# Edits to a minibinder against a Streptomyces response regulator transcription factor

Target, response regulator transcription factor (Streptomyces): RLLAAFAGRPEAVPERPRQPVEGITEREREVLTLVGRGRSNTEIAEELFITVATAKTHVSRLFTKLGARDRVQLVITAYEMGLVAPPR

Starting design, a 77-residue minibinder: DDDDEDDEERYKRLAKLLLRRLERFGIPVSEEAKRIFKKAAEQNPENIYTTLFFFLMRATGGDITLAYELYEKIASA

Every structure and every binding effect reported here is computed, not measured; plausible as they may be, they are predictions only.

## Lysine in place of Glu46, alanine in place of Gly61

The starting design is the first template, the running best against which each variant is compared. Binder Glu46, on the third helix, hydrogen-bonds to the backbone of target Asn41. Gly61, in the loop before the fourth helix, only grazes target Arg88.

Tried both edits together; binding to the target drops, per model. The template stays as it was.

Lys46 loses the Asn41 bond and sits near target Lys56, while Ala61 has no steady contact. New contacts appear elsewhere, including a salt bridge from binder Glu72 to target Arg69, but they don't rescue the variant. Repulsion between the two lysines may contribute, though the pair of edits leaves the blame unassigned.

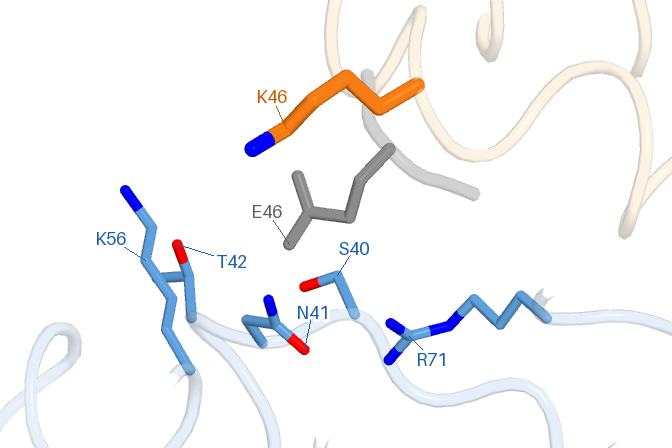
Close-up of lysine in place of Glu46, with the old side chain gray, the new one orange and target residues, including Asn41, Lys56 and Arg71, blue. Dashes in these pictures mark polar contacts in a single prediction; the discussion ignores those that don't recur across predictions.

## Isoleucine in place of Phe53 and of Arg58

Phe53, on the third helix, packs against target Val72, Val75 and Ile76, a greasy patch. Arg58, near the end of the same helix, lightly touches target Pro87.

Annotation for the double edit: strongly affinity-reducing, as predicted. The template is kept.

Ile53 still reaches the same three residues, and Ile58 now packs on Pro87. The whole pose shifts, however, and binder Asn47 loses its hydrogen bond to the backbone of target Gly38. Isoleucine lacks phenylalanine's aromatic ring, which may matter here, but the contact list alone doesn't explain so large a drop.

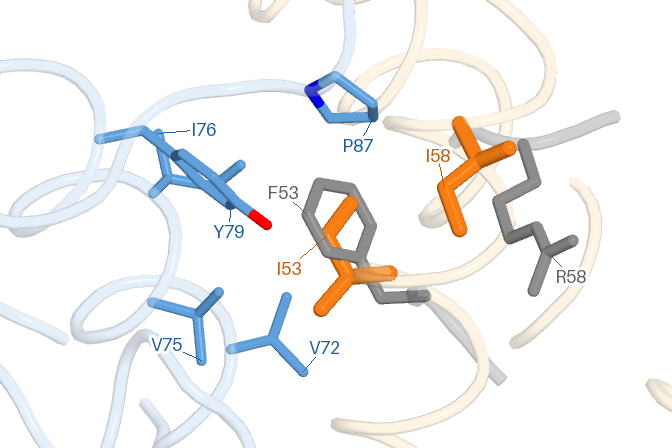
Close-up of isoleucine in place of Phe53 and Arg58, with target Val72, Val75, Ile76, Tyr79 and Pro87.

## Phenylalanine in place of Asn44

Asn44 lies in the loop leading into the third helix. It hydrogen-bonds to target Ser40 and Glu43 and also packs on Ser40.

Carrying this edit, the complex with the target appears about as stable as the running best, by prediction. The template does not change.

Phe44 still packs on Ser40 but gives up both hydrogen bonds, as a side chain with no polar group must. Elsewhere, binder Tyr71 picks up a hydrogen bond to target Asp70, which may help offset the loss.

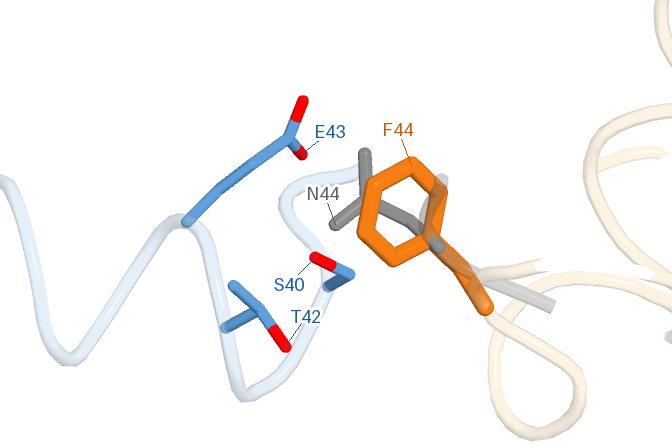
Close-up of phenylalanine in place of Asn44, with target Ser40, Thr42 and Glu43.

## Tyrosine in place of Asp4, valine in place of Tyr49

Asp4 sits in the loop at the start of the binder, with no steady target contact. Tyr49, on the third helix, makes only slight contact with target Val72.

The predicted binding outcome for this pair, with the running best as the point of comparison, is roughly a wash. The template carries on unchanged.

Tyr4 finds no steady partner either, and Val49 touches Val72 as lightly as tyrosine did. Binder Glu72 gains a salt bridge to target Arg69, with no visible payoff. Both sites probably lie too far from the main contacts to matter much.

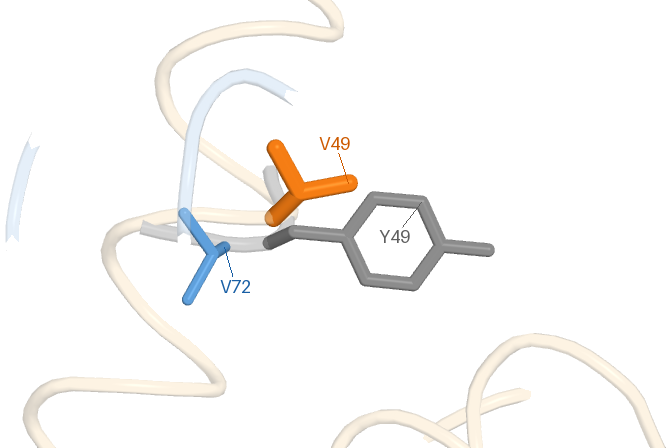
Close-up of valine in place of Tyr49, with target Val72.

## Histidine in place of Asn47, tyrosine in place of Phe53

Asn47, on the third helix, hydrogen-bonds to the backbone of target Gly38 and to target Arg71, and packs on Ser40. Phe53 is the residue set against Val72, Val75 and Ile76.

Honestly, the double mutant looks like a step backward in the predictions. The template holds.

His47 keeps only faint contact with Gly38 and Ser40 and none with Arg71. Tyr53 packs on the same three residues as phenylalanine. The lost hold on Arg71 is a likely factor; the extra hydroxyl at position 53 could be another, and this variant can't separate them.

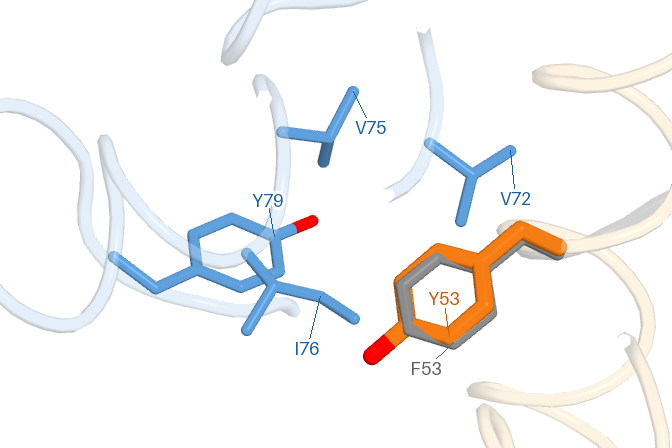
Close-up of tyrosine in place of Phe53, with target Val72, Val75, Ile76 and Tyr79.

## Leucine in place of Phe54, tyrosine in place of Met57

Both residues are on the third helix. Phe54 packs on target Gly38 and Val75, and Met57 packs on target Pro87.

Tried this pair; binding to the target drops, per model. Neither edit is carried forward.

Leu54 swaps its old partners for target Tyr79, and Tyr57 packs on Tyr79 and Pro86 instead of Pro87. The bulkier, more rigid tyrosine may suit this spot less well than flexible methionine, but the leucine could equally be involved.

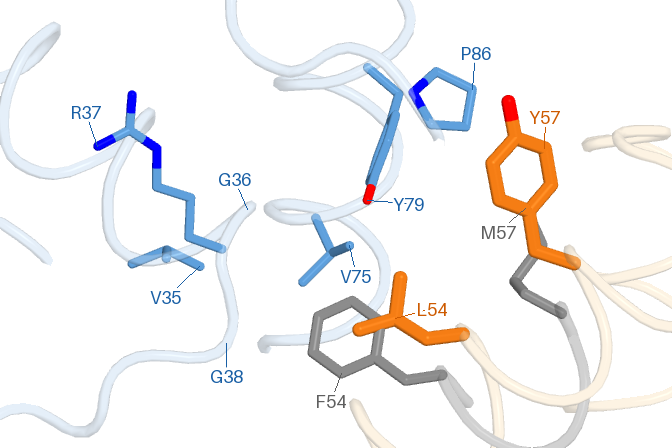
Close-up of leucine in place of Phe54 and tyrosine in place of Met57, with target residues including Gly38, Val75, Tyr79 and Pro86.

## Valine in place of Ile64, phenylalanine in place of Thr65

These neighbors sit on the fourth helix. Ile64 packs on target Ile76; Thr65 has no steady target contact.

Annotation for the pair: affinity-reducing, as predicted. The template remains in place.

Val64 still packs on Ile76, and Phe65 still finds nothing steady. The Gly61 backbone gains a hydrogen bond to target Arg88 and Tyr71 gains one to Asp70, while Asn47 loses its bond to the Gly38 backbone. Valine is smaller than isoleucine and may fill the contact less fully, but which edit does the harm is open.

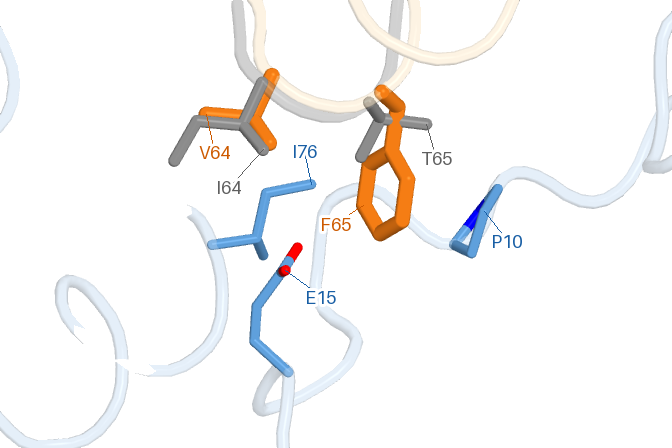
Close-up of valine in place of Ile64 and phenylalanine in place of Thr65, the old binder laid onto the new pose, with target Pro10, Glu15 and Ile76.

## Glycine in place of Glu46, isoleucine in place of Met57

In the template, Glu46 hydrogen-bonds to the backbone of target Asn41, and Met57 packs on target Pro87.

Carrying both edits, the complex with the target is predicted to be less stable than the running best. The template stands.

Gly46, with no side chain to offer, has no steady contact. Ile57 still packs on Pro87. Two contacts farther off also vanish: Asn47 with the Gly38 backbone, and Ile64 with Ile76. Losing the glutamate's polar contact is a plausible cause, not a proven one.

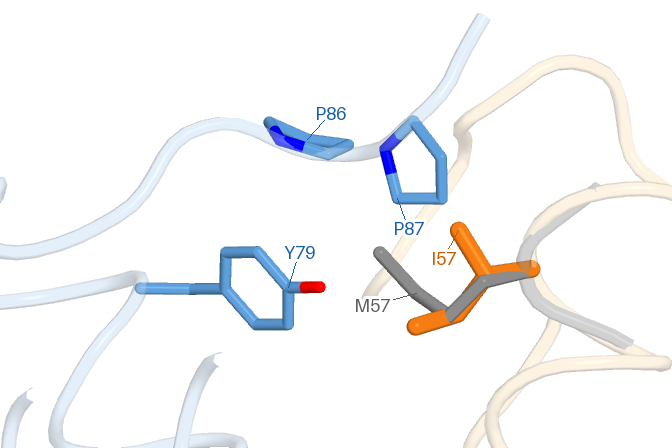
Close-up of isoleucine in place of Met57, the old binder laid onto the new pose, with target Tyr79, Pro86 and Pro87.

## Aspartate in place of Phe53

This edit stands alone, at the phenylalanine that packs on target Val72, Val75 and Ile76.

The predicted binding outcome, with the running best as the point of comparison, is a heavy loss. The template is retained.

The model can't place this complex reliably, so no new contacts can be read. The likely reason is simple: aspartate brings a negative charge to a patch of hydrophobic side chains.

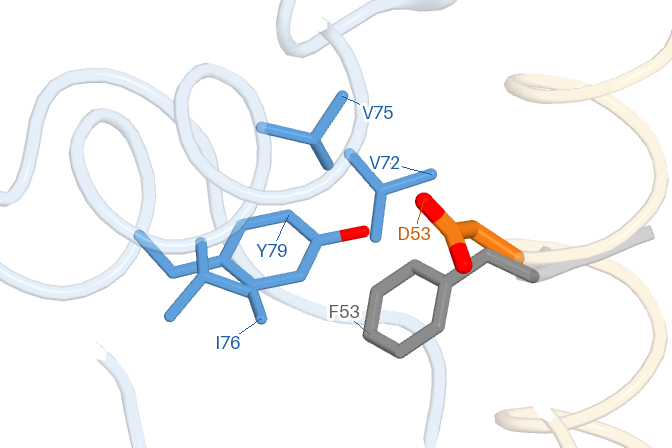
Close-up of aspartate in place of Phe53, laid onto the earlier design's pose, with target Val72, Val75, Ile76 and Tyr79.

## Histidine in place of Glu46, aspartate in place of Phe53

The same aspartate returns, now with histidine replacing the glutamate that bonds to the Asn41 backbone.

Honestly, this double mutant looks like a big step backward, by prediction. The template is untouched.

Again the complex has no trustworthy placement. Aspartate at position 53 is already predicted to be very damaging alone, so this result says little about histidine at 46.

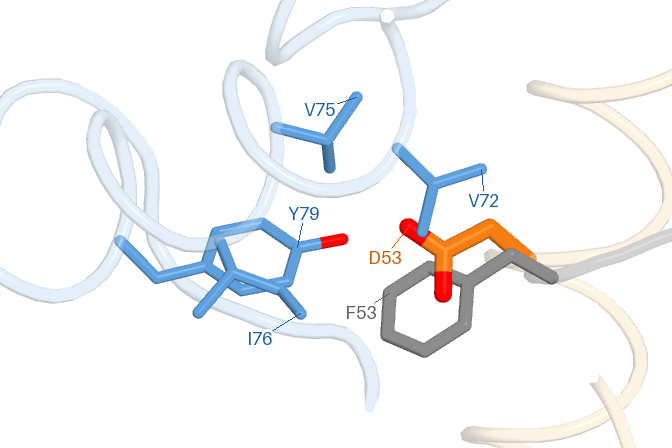
Close-up of aspartate in place of Phe53 in the variant that also changes Glu46, laid onto the earlier design's pose, with target Val72, Val75, Ile76 and Tyr79.

## Tryptophan in place of Phe53

Another single edit at position 53, this time keeping an aromatic ring against Val72, Val75 and Ile76.

Tried the tryptophan; binding to the target drops, per model. Phe53 stays in the template.

Trp53 packs on Val72 and Ile76 and gains a hydrogen bond to target Tyr79, but no longer packs on Val75. Nearby, Asn47 loses the Gly38 backbone, Thr50 loses Arg71 and Phe54 loses Val75. The larger side chain probably disturbs its neighbors.

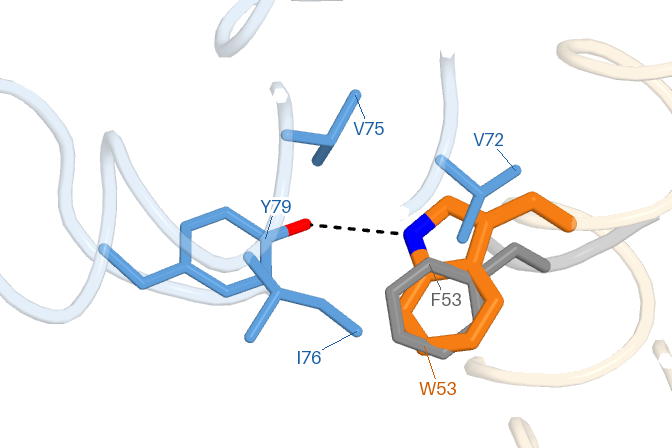
Close-up of tryptophan in place of Phe53, with target Val72, Val75, Ile76 and Tyr79.

## Valine in place of Thr50, leucine in place of Phe54

Thr50, on the third helix, packs on target Arg71 and Val72. Phe54, one turn along, packs on Gly38 and Val75.

Annotation for the pair: affinity-enhancing, as predicted. Both edits are carried forward, and this variant becomes the template.

Val50 keeps its two partners and adds Val75. Leu54 moves to Tyr79, which Met57 now contacts too, while binder Tyr68 stops packing on Gln73. Trading threonine's hydroxyl for a fully nonpolar side chain plausibly suits Val72 and Val75, but the two edits are never tested apart.

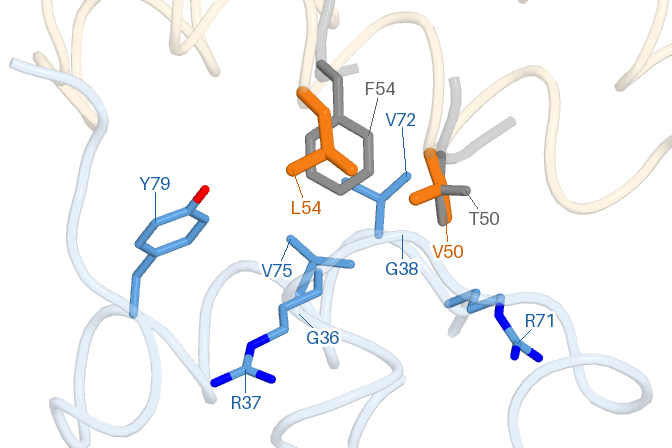
Close-up of leucine in place of Phe54 and valine in place of Thr50, with target residues including Gly38, Arg71, Val72, Val75 and Tyr79.

## Glutamate in place of Asn47, valine in place of Met57

In the new template, Asn47 packs on target Ser40 and hydrogen-bonds to Arg71, while Met57 packs on Tyr79, Pro86 and Pro87.

Carrying these edits, the complex with the target appears less stable than the running best, by prediction. The template is not replaced.

Glu47 packs on Ser40 but makes no contact with Arg71, despite its opposite charge. Val57 keeps only Pro87, and Asn44 no longer packs on Ser40. The shorter side chain at 57 probably reaches less of the target, though both positions lose contacts.

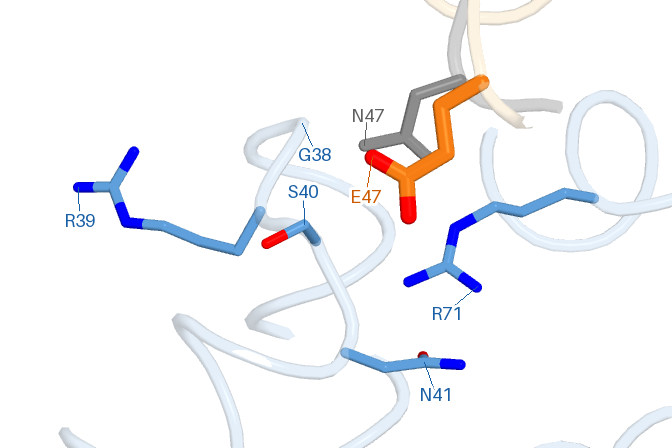
Close-up of glutamate in place of Asn47, with target residues including Gly38, Ser40 and Arg71.

## Methionine in place of Asn47

Position 47 again, now alone. The asparagine being replaced packs on Ser40 and hydrogen-bonds to Arg71.

The predicted binding outcome, with the running best as the point of comparison, is a gain. Met47 joins Val50 and Leu54 in the template.

Met47 packs on both Ser40 and Arg71, and binder Glu46 now packs on Arg71 and forms a salt bridge with it. Asn44 stops packing on Ser40. Methionine's long, flexible side chain likely covers Arg71 well enough to make up for the lost hydrogen bond.

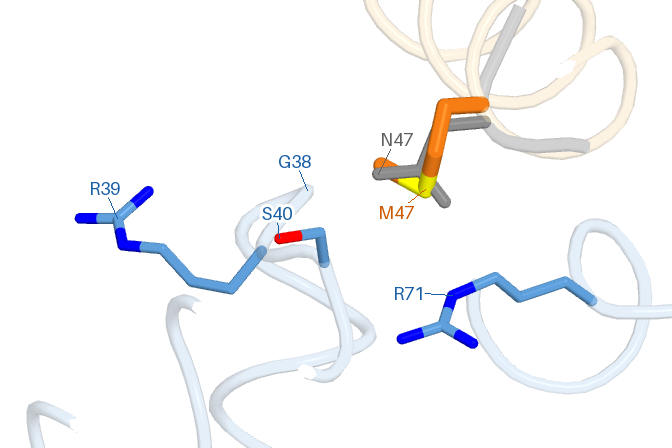
Close-up of methionine in place of Asn47, with target Gly38, Arg39, Ser40 and Arg71.

## Threonine in place of Ala40, arginine in place of Leu54

Ala40, on the second helix, has no steady target contact. Leu54 packs on target Tyr79.

Honestly, the double mutant looks like a step backward, per the model. Leu54 and Ala40 stay.

Thr40 remains without a steady contact. Arg54 hydrogen-bonds to the backbone of target Gly36 and Arg37 and packs on Arg37 and Gly38, but leaves Tyr79, and Glu46 loses its contacts with Arg71. Setting a positive charge beside Arg37 may offset the new bonds.

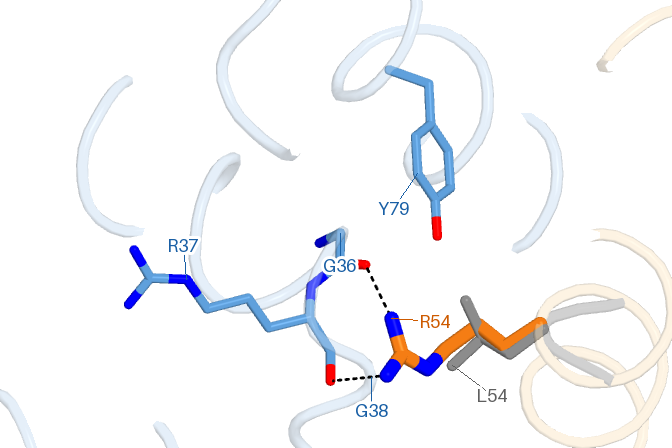
Close-up of arginine in place of Leu54, the old binder laid onto the new pose, with target Gly36, Arg37, Gly38 and Tyr79.

## Asparagine in place of Gln43, valine in place of Met57

Gln43, on the second helix, brushes target Ser40. Met57 packs on Tyr79, Pro86 and Pro87.

Tried the pair; binding to the target drops, per model. The template is left as it is.

Asn43 has no steady contact, and Val57 packs on Pro86 alone. The smaller valine probably gives up useful surface, though the change at 43 can't be ruled out.

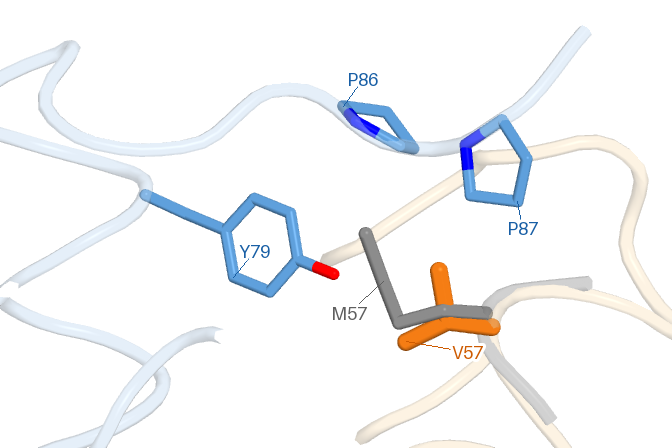
Close-up of valine in place of Met57, with target Tyr79, Pro86 and Pro87.

## The final design

The overall best is the variant with Met47, Val50 and Leu54, predicted to bind far better than the starting design.

Final design: DDDDEDDEERYKRLAKLLLRRLERFGIPVSEEAKRIFKKAAEQNPEMIYVTLFLFLMRATGGDITLAYELYEKIASA

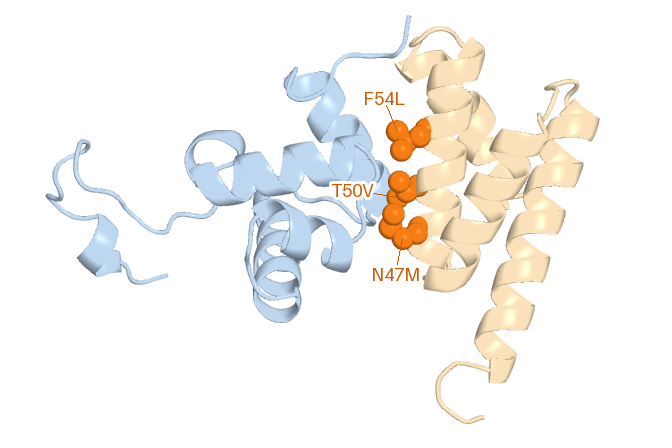
The whole final complex, target pale blue and binder pale orange, with the side chains that differ from the start as orange spheres.

## What this target wants from a binder

The predictions favor a third helix that lays nonpolar side chains along target Val72, Val75, Ile76 and Tyr79. Position 53 is the clearest case: they favor phenylalanine, since aspartate alone is heavily damaging and tryptophan alone also loses ground. Isoleucine and tyrosine fare poorly there too, but only alongside other edits.

At position 47, they favor a side chain that covers Arg71 while still packing on Ser40. Methionine does this and gains on its own; histidine and glutamate, each tested with a second edit, miss Arg71 and lose. Glutamate at 46 is worth keeping, as it pairs with Arg71 in the final model, though its replacements were never tested alone.

Valine at 50 and leucine at 54 are favored as a pair. Leucine at 54 also appears in a losing variant with tyrosine at 57, so its own share is unknown. Methionine at 57 reaches Tyr79, Pro86 and Pro87 in the final model, and every variant replacing it with tyrosine, isoleucine or valine is predicted to be worse, always with another edit present.

What to avoid, then, is charge in the hydrophobic patch, most clearly at 53, and trading broad contact for a lone new hydrogen bond, as tryptophan at 53 does. Edits at positions with little target contact, such as 4 and 49, offer little by prediction.